Fitting a minibinder to a redoxin surface

The site on this redoxin domain-containing protein from Acidimicrobiia posed a problem of mixed chemistry. Leucines, prolines and aromatic rings offered greasy surface to cover, but among them lay a histidine, charged side chains and backbone groups that would need hydrogen-bond partners if buried. Every structure and outcome here came from computational prediction, and none was checked by experiment.

Target sequence: MVTQVSEDVKLAAIGGEARSIEEWLTTFQLLTVVLDPYTHESAWILPTARRFLANFRGADCRVAWTVTADERDAKRFLGPLADEVLTFVDPDRSLVKGMDLAELPALVYIRQDLAVMGQAEGWNPPEWEKIGALAAKVNSWSYPQLPAPGDPGPFKGSPAKG

Starting binder, 81 residues: MIEELLEKIKELTSDGEFGVNILVMQIGEKLRLYVSAYDEETNKILPPPNGKWVDLDDEEEVIEALKDAIEVLKKEKEKRR

The predicted pose of the binder on its target:
């Protein structure tokens, strides 16, 4: 696990142009769930991940999906979820490479100075809980309900590089 | 009819070769359903890249989504004969 996100990472919001990770982190920390839209594992986590991101929507923390595909495939995969929070598209897997992620889906928490505050690869409830607790503490925010009834049992992610 | 389609999906996935994601979420004022078929060996969604989102309250859309998943499974099983 790296301790800093690469400065070379670029992300584009749906409908926008790519901006550096530093530009996205100017004001707010980033909590993002990184998804491979071509895999069962990333589909499987959608309800759980959505609840996590929704918990923090009012906090002083940027919450987002990050989908490793172009805008068309990201919109098709997320459907109405793409409109609930900021959605990054990352067809070149810039964030995956810039954090050296091994498995998707991944939960990633990044501070404004590019420090990696936490990452969890695959669905690992204790690791997701730890990140949620840290984010709640740092932002003086409510603790996410995680795991919750209906969440899947733990599972390994798909290879992050595709 | 929906029950019959779900039984058909159960039959087509019973040997563990394929699966179907069926997810229900409240999004905005609507209950939404996501359906996609996938390959259990590779975990790839079939056909790539994605599945189908429908309004759960629209019975015809739900039926169509389930039928689409069934058709995908039938075609994939045929390719592997």

The binder met the target's helices and nearby loops with its strands and a long loop. A script chose the swaps, which were always in the binder. Each candidate was built on and compared with the best design so far, the current lead.

The first candidate was Asn21→Asp/Leu23→Asp/Tyr38→Glu, all on the strands. Binder Asn21 and Tyr38 had hydrogen-bonded to target His40, while binder Leu23 lay against target Pro47. Predicted affinity decreased sharply, and no reliable complex emerged. Burying so much negative charge, partly beside a nonpolar proline, was probably costly.

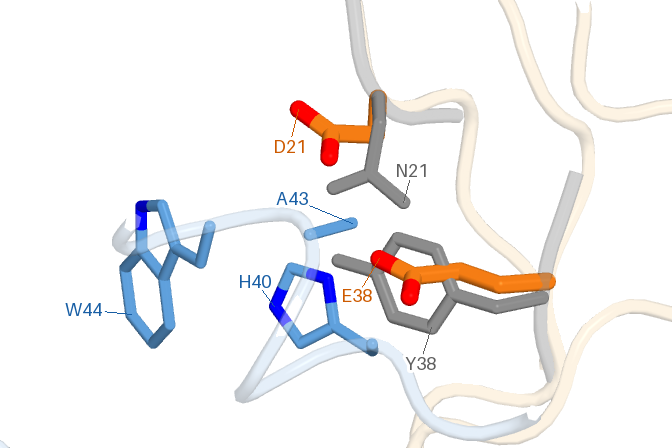
Asn21→Asp and Tyr38→Glu overlaid on the earlier pose near target His40, Ala43 and Trp44, with old side chains gray, new ones orange and target residues blue. Each close-up shows one of several predicted models, with close polar atoms joined by dashes; some don't hold up in repeat predictions, and the text doesn't count them.

Asn43→His/Ile45→Val altered the loop. Its Asn43 had hydrogen-bonded to target Glu41, and the backbone at binder positions 43 and 45 paired with that of target His40 and Tyr38, respectively. This candidate was predicted to bind worse. Those bonds survived and the histidine also reached target Thr39 and Ser158, while binder Asn21 switched from target His40 to Trp44. The contacts gave no clear explanation.

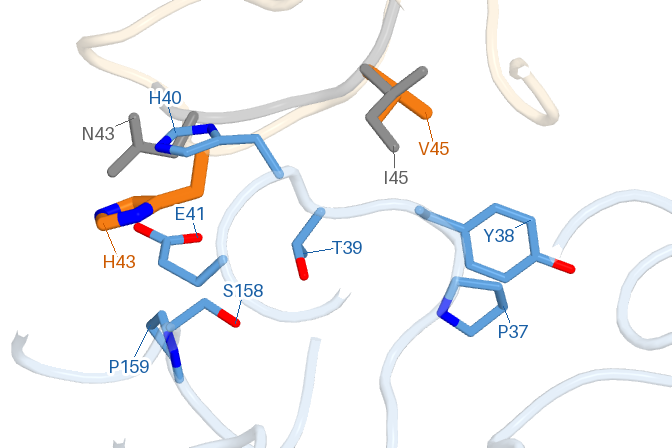
Asn43→His and Ile45→Val beside target Tyr38, Thr39, His40 and Glu41.

In Gln26→Trp/Tyr34→Leu, the binder's glutamine had bonded through its backbone to target Arg50, and its tyrosine had rested on target Ala43. Predicted affinity fell steeply, with no trustworthy pose to inspect. A backbone bond needs no particular side chain, so the tryptophan's bulk or the missing tyrosine ring may have been responsible.

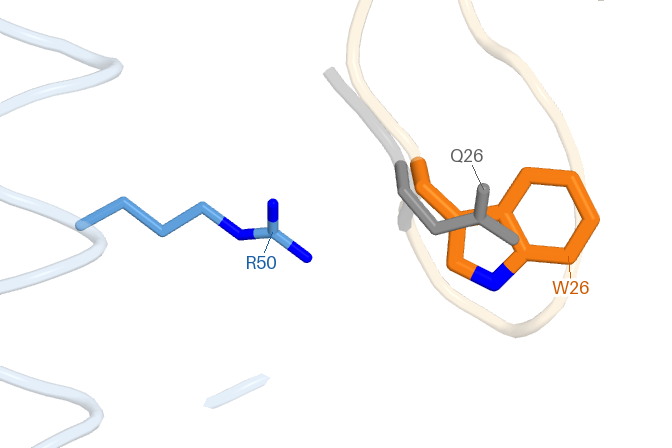
Gln26→Trp near target Arg50.

Ile27→Glu/Ile45→Thr made two greasy positions polar. Binder Ile27 had covered target Pro80, Leu81 and Glu84, and binder Ile45 had leaned on target Tyr38 and Thr39. The pair was predicted to bind much worse. The threonine preserved the old contacts, but the glutamate touched only Pro80. An acid plausibly fitted poorly beside the target's leucine and its own glutamate.

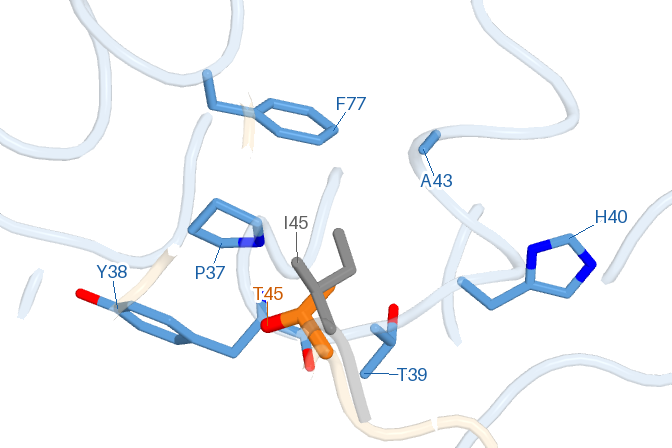
Ile45→Thr among target Pro37, Tyr38, Thr39 and His40.

Arg32→Ile/Tyr34→Asp changed neighbors on the second strand that had touched target Pro80 and Ala43, respectively. The result was a large decrease in predicted affinity. The isoleucine found no lasting partner, the aspartate only grazed Ala43, and binder Leu23, Met25 and Gln26 each lost a contact. Trading a broad ring for a small acid may have unsettled the sheet's fit.

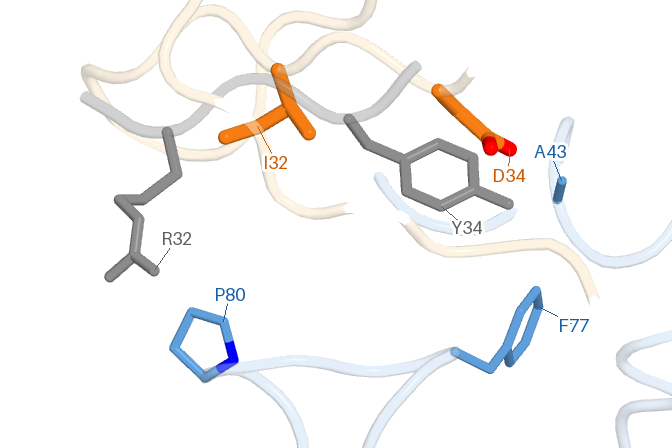
Tyr34→Asp and Arg32→Ile with target Ala43, Phe77 and Pro80.

Next came Ile27→Phe/Ile45→Val/Pro49→Glu. Both isoleucines had supplied nonpolar packing, and binder Pro49 had sat against target Tyr38 and Asp73. Predicted affinity was essentially unchanged, so the current lead stayed. The phenylalanine kept its predecessor's partners and added target Arg50, the glutamate's backbone bonded to target Arg76, and binder Leu23 left target Pro47. Gains and losses may have canceled.

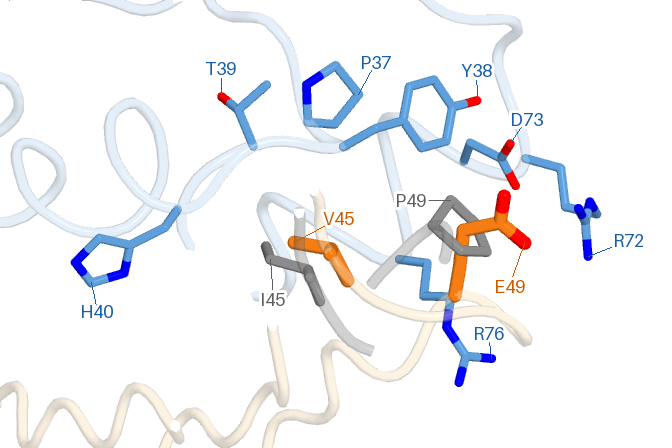
Ile45→Val and Pro49→Glu near target Tyr38, Thr39, Asp73 and Arg76.

Arg32→Lys/Tyr34→Trp/Tyr38→Val replaced the second strand's contacts with target Pro80, Ala43 and His40, in that order. The candidate was predicted to bind far worse. Although the tryptophan extended to target Phe77, the lysine lost hold of Pro80, and neither the valine nor binder Asn21 hydrogen-bonded to His40. The extra ring surface apparently could not make up for these losses.

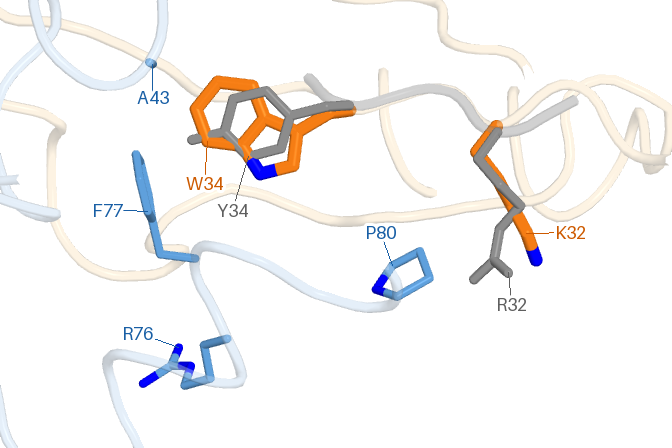
Tyr34→Trp and Arg32→Lys with target Ala43, Phe77 and Pro80.

Gln26→Arg/Tyr38→Ala/Asn50→Glu involved binder residues that had hydrogen-bonded to target Arg50, His40 and Arg76, respectively. Predicted affinity dropped heavily. The backbone bond to Arg50 persisted, and the glutamate formed a salt bridge with Arg76, but the alanine could only touch His40. The missing tyrosine was one likely cost, and a positive charge near target Arg50 may have been another.

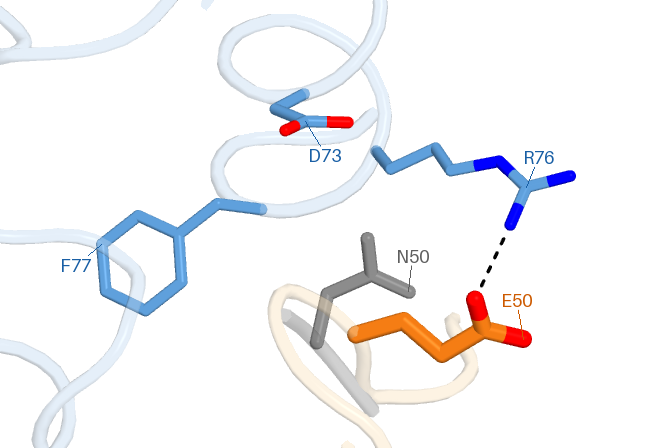
Asn50→Glu beside target Asp73, Arg76 and Phe77.

With Tyr38→Leu/Asn43→Tyr, both swaps fell at binder positions that had held target His40, with the asparagine also bonding to target Glu41. This design was predicted to bind much worse and could not be placed with confidence. Leucine has no hydrogen-bonding side chain, and the new tyrosine may have crowded the loop.

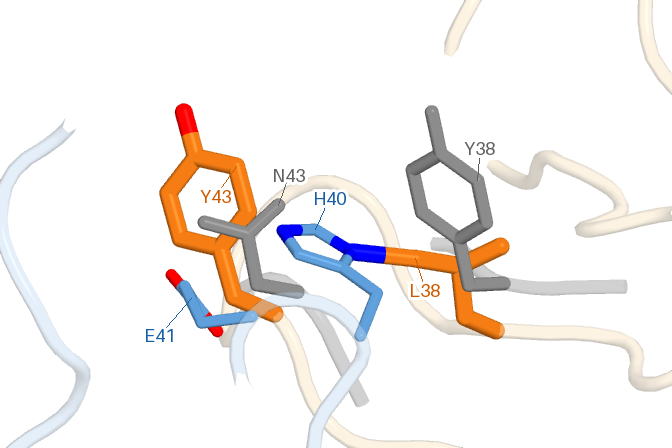
Asn43→Tyr and Tyr38→Leu near target His40 and Glu41.

Arg32→Asn/Tyr34→Phe/Asn43→Asp revisited the binder residues facing target Pro80, Ala43 and the His40–Glu41 pair. Predicted affinity decreased. The phenylalanine retained Ala43 and reached target Phe77, but the new asparagine scarcely met Pro80, and binder Asn21 lost its bond to His40. The aspartate put a negative charge beside Glu41 where there had been a hydrogen bond, a plausible source of repulsion.

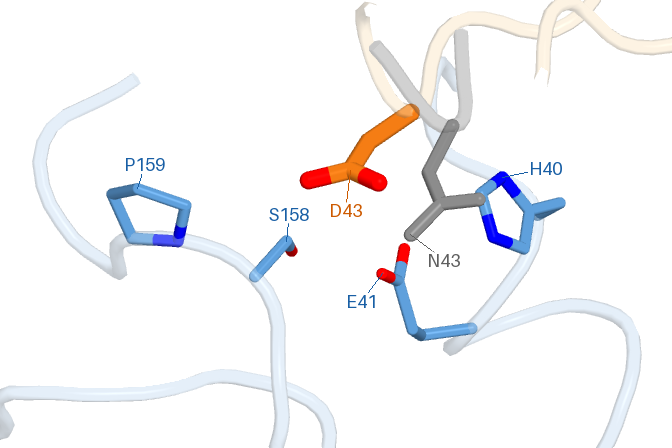
Asn43→Asp next to target His40 and Glu41.

Asn21→His/Leu23→Tyr/Arg32→Glu took in the binder asparagine bonded to target His40, the leucine on target Pro47 and the arginine on target Pro80. Predicted affinity increased, and this candidate became the current lead.

Binder His21 bonded to both the side chain and backbone of target His40 and lay against target Trp44. Binder Tyr23 still covered Pro47 while hydrogen-bonding to the backbone of target Ala43 and Trp44, and binder Glu32 stayed on Pro80. In the loop, binder Asn50 gained a bond to the backbone of target Pro37. Polar rings probably suited this mixed surface because they could pack and bond at once, though no swap was tested alone.

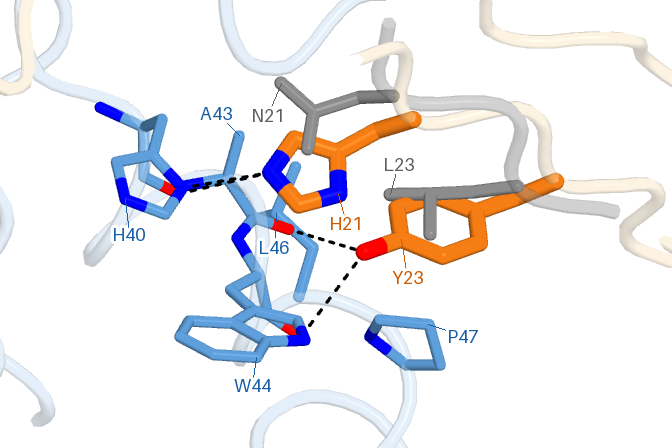
Leu23→Tyr and Asn21→His against target His40, Ala43, Trp44 and Pro47.

Met25→Ile/Ser36→Lys followed. In the current lead, binder Met25 lay among target Leu46, Pro47 and Leu81, while binder Ser36 just brushed target Ala43. The candidate was predicted to bind far worse, and its placement was uncertain. Branched isoleucine may have lacked methionine's flexible reach, or the lysine may have found no room for its length and charge.

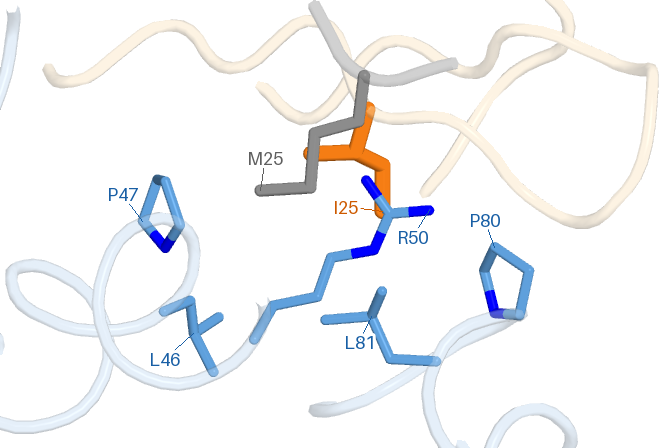
Met25→Ile overlaid on the earlier pose near target Leu46, Pro47 and Leu81.

For Tyr34→His/Glu40→Leu, the outgoing residues were the binder's ring on target Ala43 and a loop glutamate at the fringe of target His40. A steep fall in predicted affinity followed. The histidine left Ala43 and only skimmed target Phe77, while the leucine made no stable contact. Binder His21 and Asn50 also lost their bonds to the target's backbone, suggesting a disturbance beyond the swapped positions.

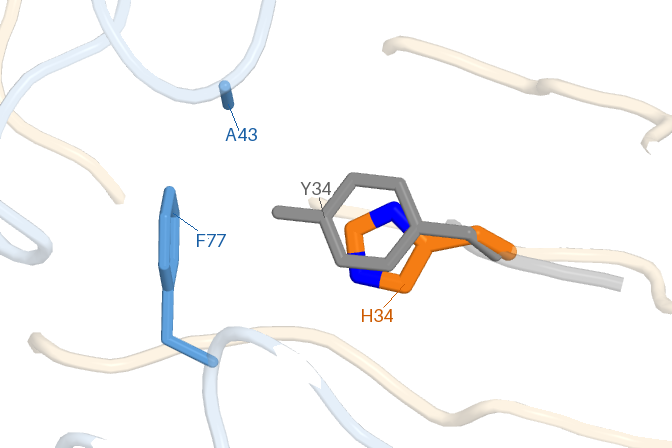
Tyr34→His with target Ala43 and Phe77.

Val20→Ala/Lys75→Arg changed a residue on the first strand and another in the second helix, neither in steady contact with the target. The design was predicted to bind better and took over as the current lead. The new residues also stayed clear of the target, but binder His21 now packed against target His40 and Ala43, and binder Asn50 against target Asp73. The adjacent alanine may have let His21 settle, although the contacts did not establish a cause.

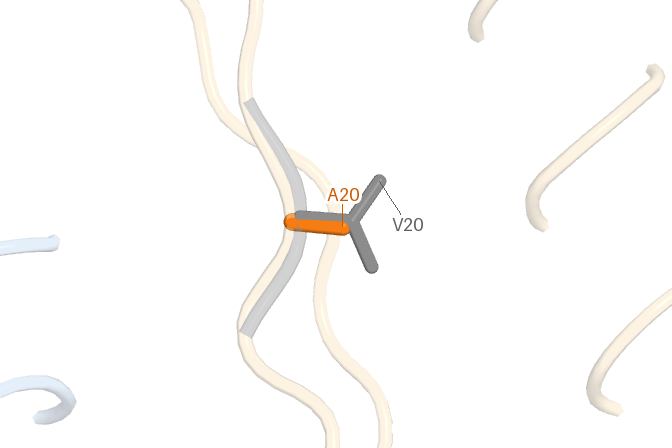
Val20→Ala, with no target residue close enough to be drawn.

In Asn50→Phe/Trp53→Ile, the binder's asparagine had bonded to the backbone of target Pro37 and nestled against target Asp73, Arg76 and Phe77. Its tryptophan, on the third strand, had bonded to the backbone of Phe77 and spanned target Leu78 through Leu81. Predicted affinity decreased greatly, leaving no dependable model of the complex. Neither new side chain could form those bonds, and isoleucine probably covered much less surface.

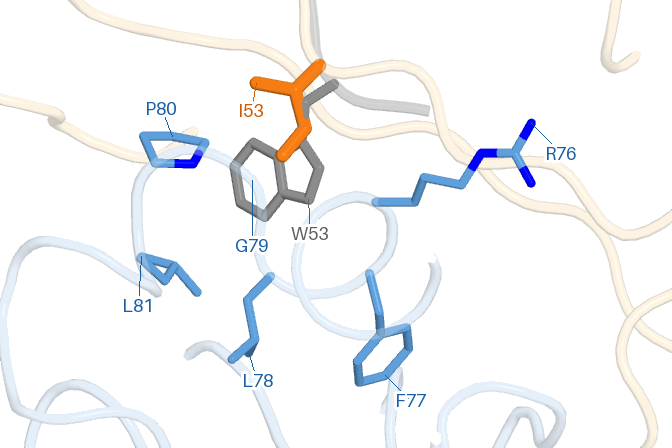
Trp53→Ile near target Phe77, Leu78, Gly79, Pro80 and Leu81.

Ile45→Val/Pro49→Met returned to the loop, where binder Ile45 now touched target Tyr38, Thr39 and His40, and binder Pro49 lightly met target Pro37 and Tyr38. This version was predicted to bind worse. The valine kept the backbone pairing but fell short of His40, the methionine found no steady partner, and binder Asn50 bonded to target Arg76 instead of Pro37. The loop may have shifted, though both positions had been changed in an earlier candidate with no net predicted loss.

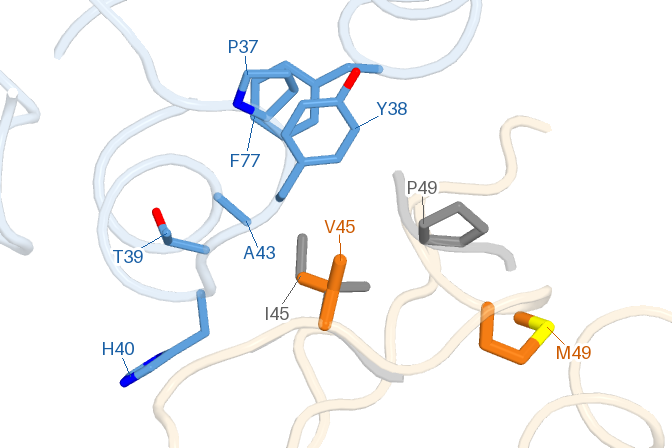
Ile45→Val and Pro49→Met near target Pro37, Tyr38, Thr39 and His40.

Glu32→Asp/Tyr38→Gln/Glu40→Arg replaced the binder's glutamate on target Pro80, its tyrosine against target His40 and the loop glutamate at that histidine's edge. Predicted affinity was far lower, and no convincing pose appeared. Losing the ring was a reasonable suspect, since every candidate without the binder's Tyr38 fared much worse, but each also carried other swaps.

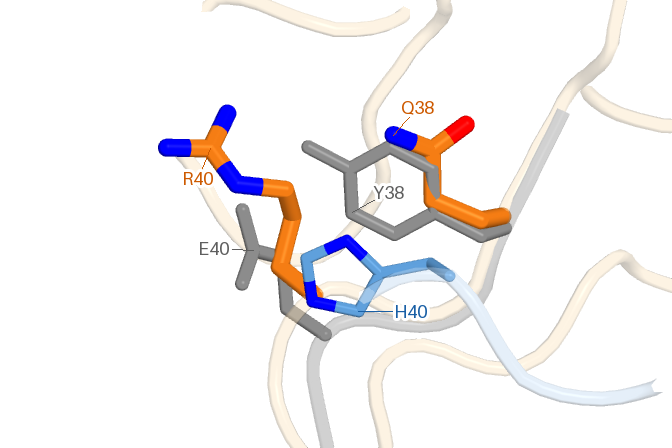
Tyr38→Gln and Glu40→Arg overlaid on the earlier pose beside target His40.

The best design overall therefore carried Asn21→His/Leu23→Tyr/Arg32→Glu together with Val20→Ala/Lys75→Arg. It was predicted to bind better than the starting design, with a confidently modelled interface.

Final binder: MIEELLEKIKELTSDGEFGAHIYVMQIGEKLELYVSAYDEETNKILPPPNGKWVDLDDEEEVIEALKDAIEVLKREKEKRR

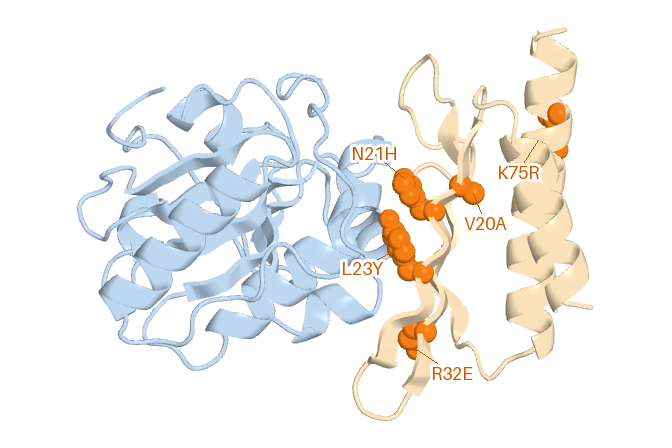
The whole final complex, with the target pale blue, the binder pale orange and side chains that differ from the start as orange spheres.

For this target, the predictions favored rings that could both pack and hydrogen-bond: binder His21 and Tyr23 along target His40 through Pro47, and binder Trp53 across target Phe77 through Leu81. They also favored keeping the binder's Tyr34 on target Ala43 and its Tyr38 on target His40. The greasy patch around target Leu46, Pro47, Pro80 and Leu81 suited a flexible methionine at binder position 25 and a hydrophobic residue at 27, with glutamate accepted at 32. In the binder's loop, the preference was for neutral asparagines at 43 and 50, isoleucine at 45, and intact backbone pairing with target Tyr38 and His40.

Since swaps always came in groups, these preferences remained inferences. The predictions argued against putting acids on the greasy patch or beside target Glu41, and against giving up the binder's interface rings, even in a design that gained a salt bridge elsewhere.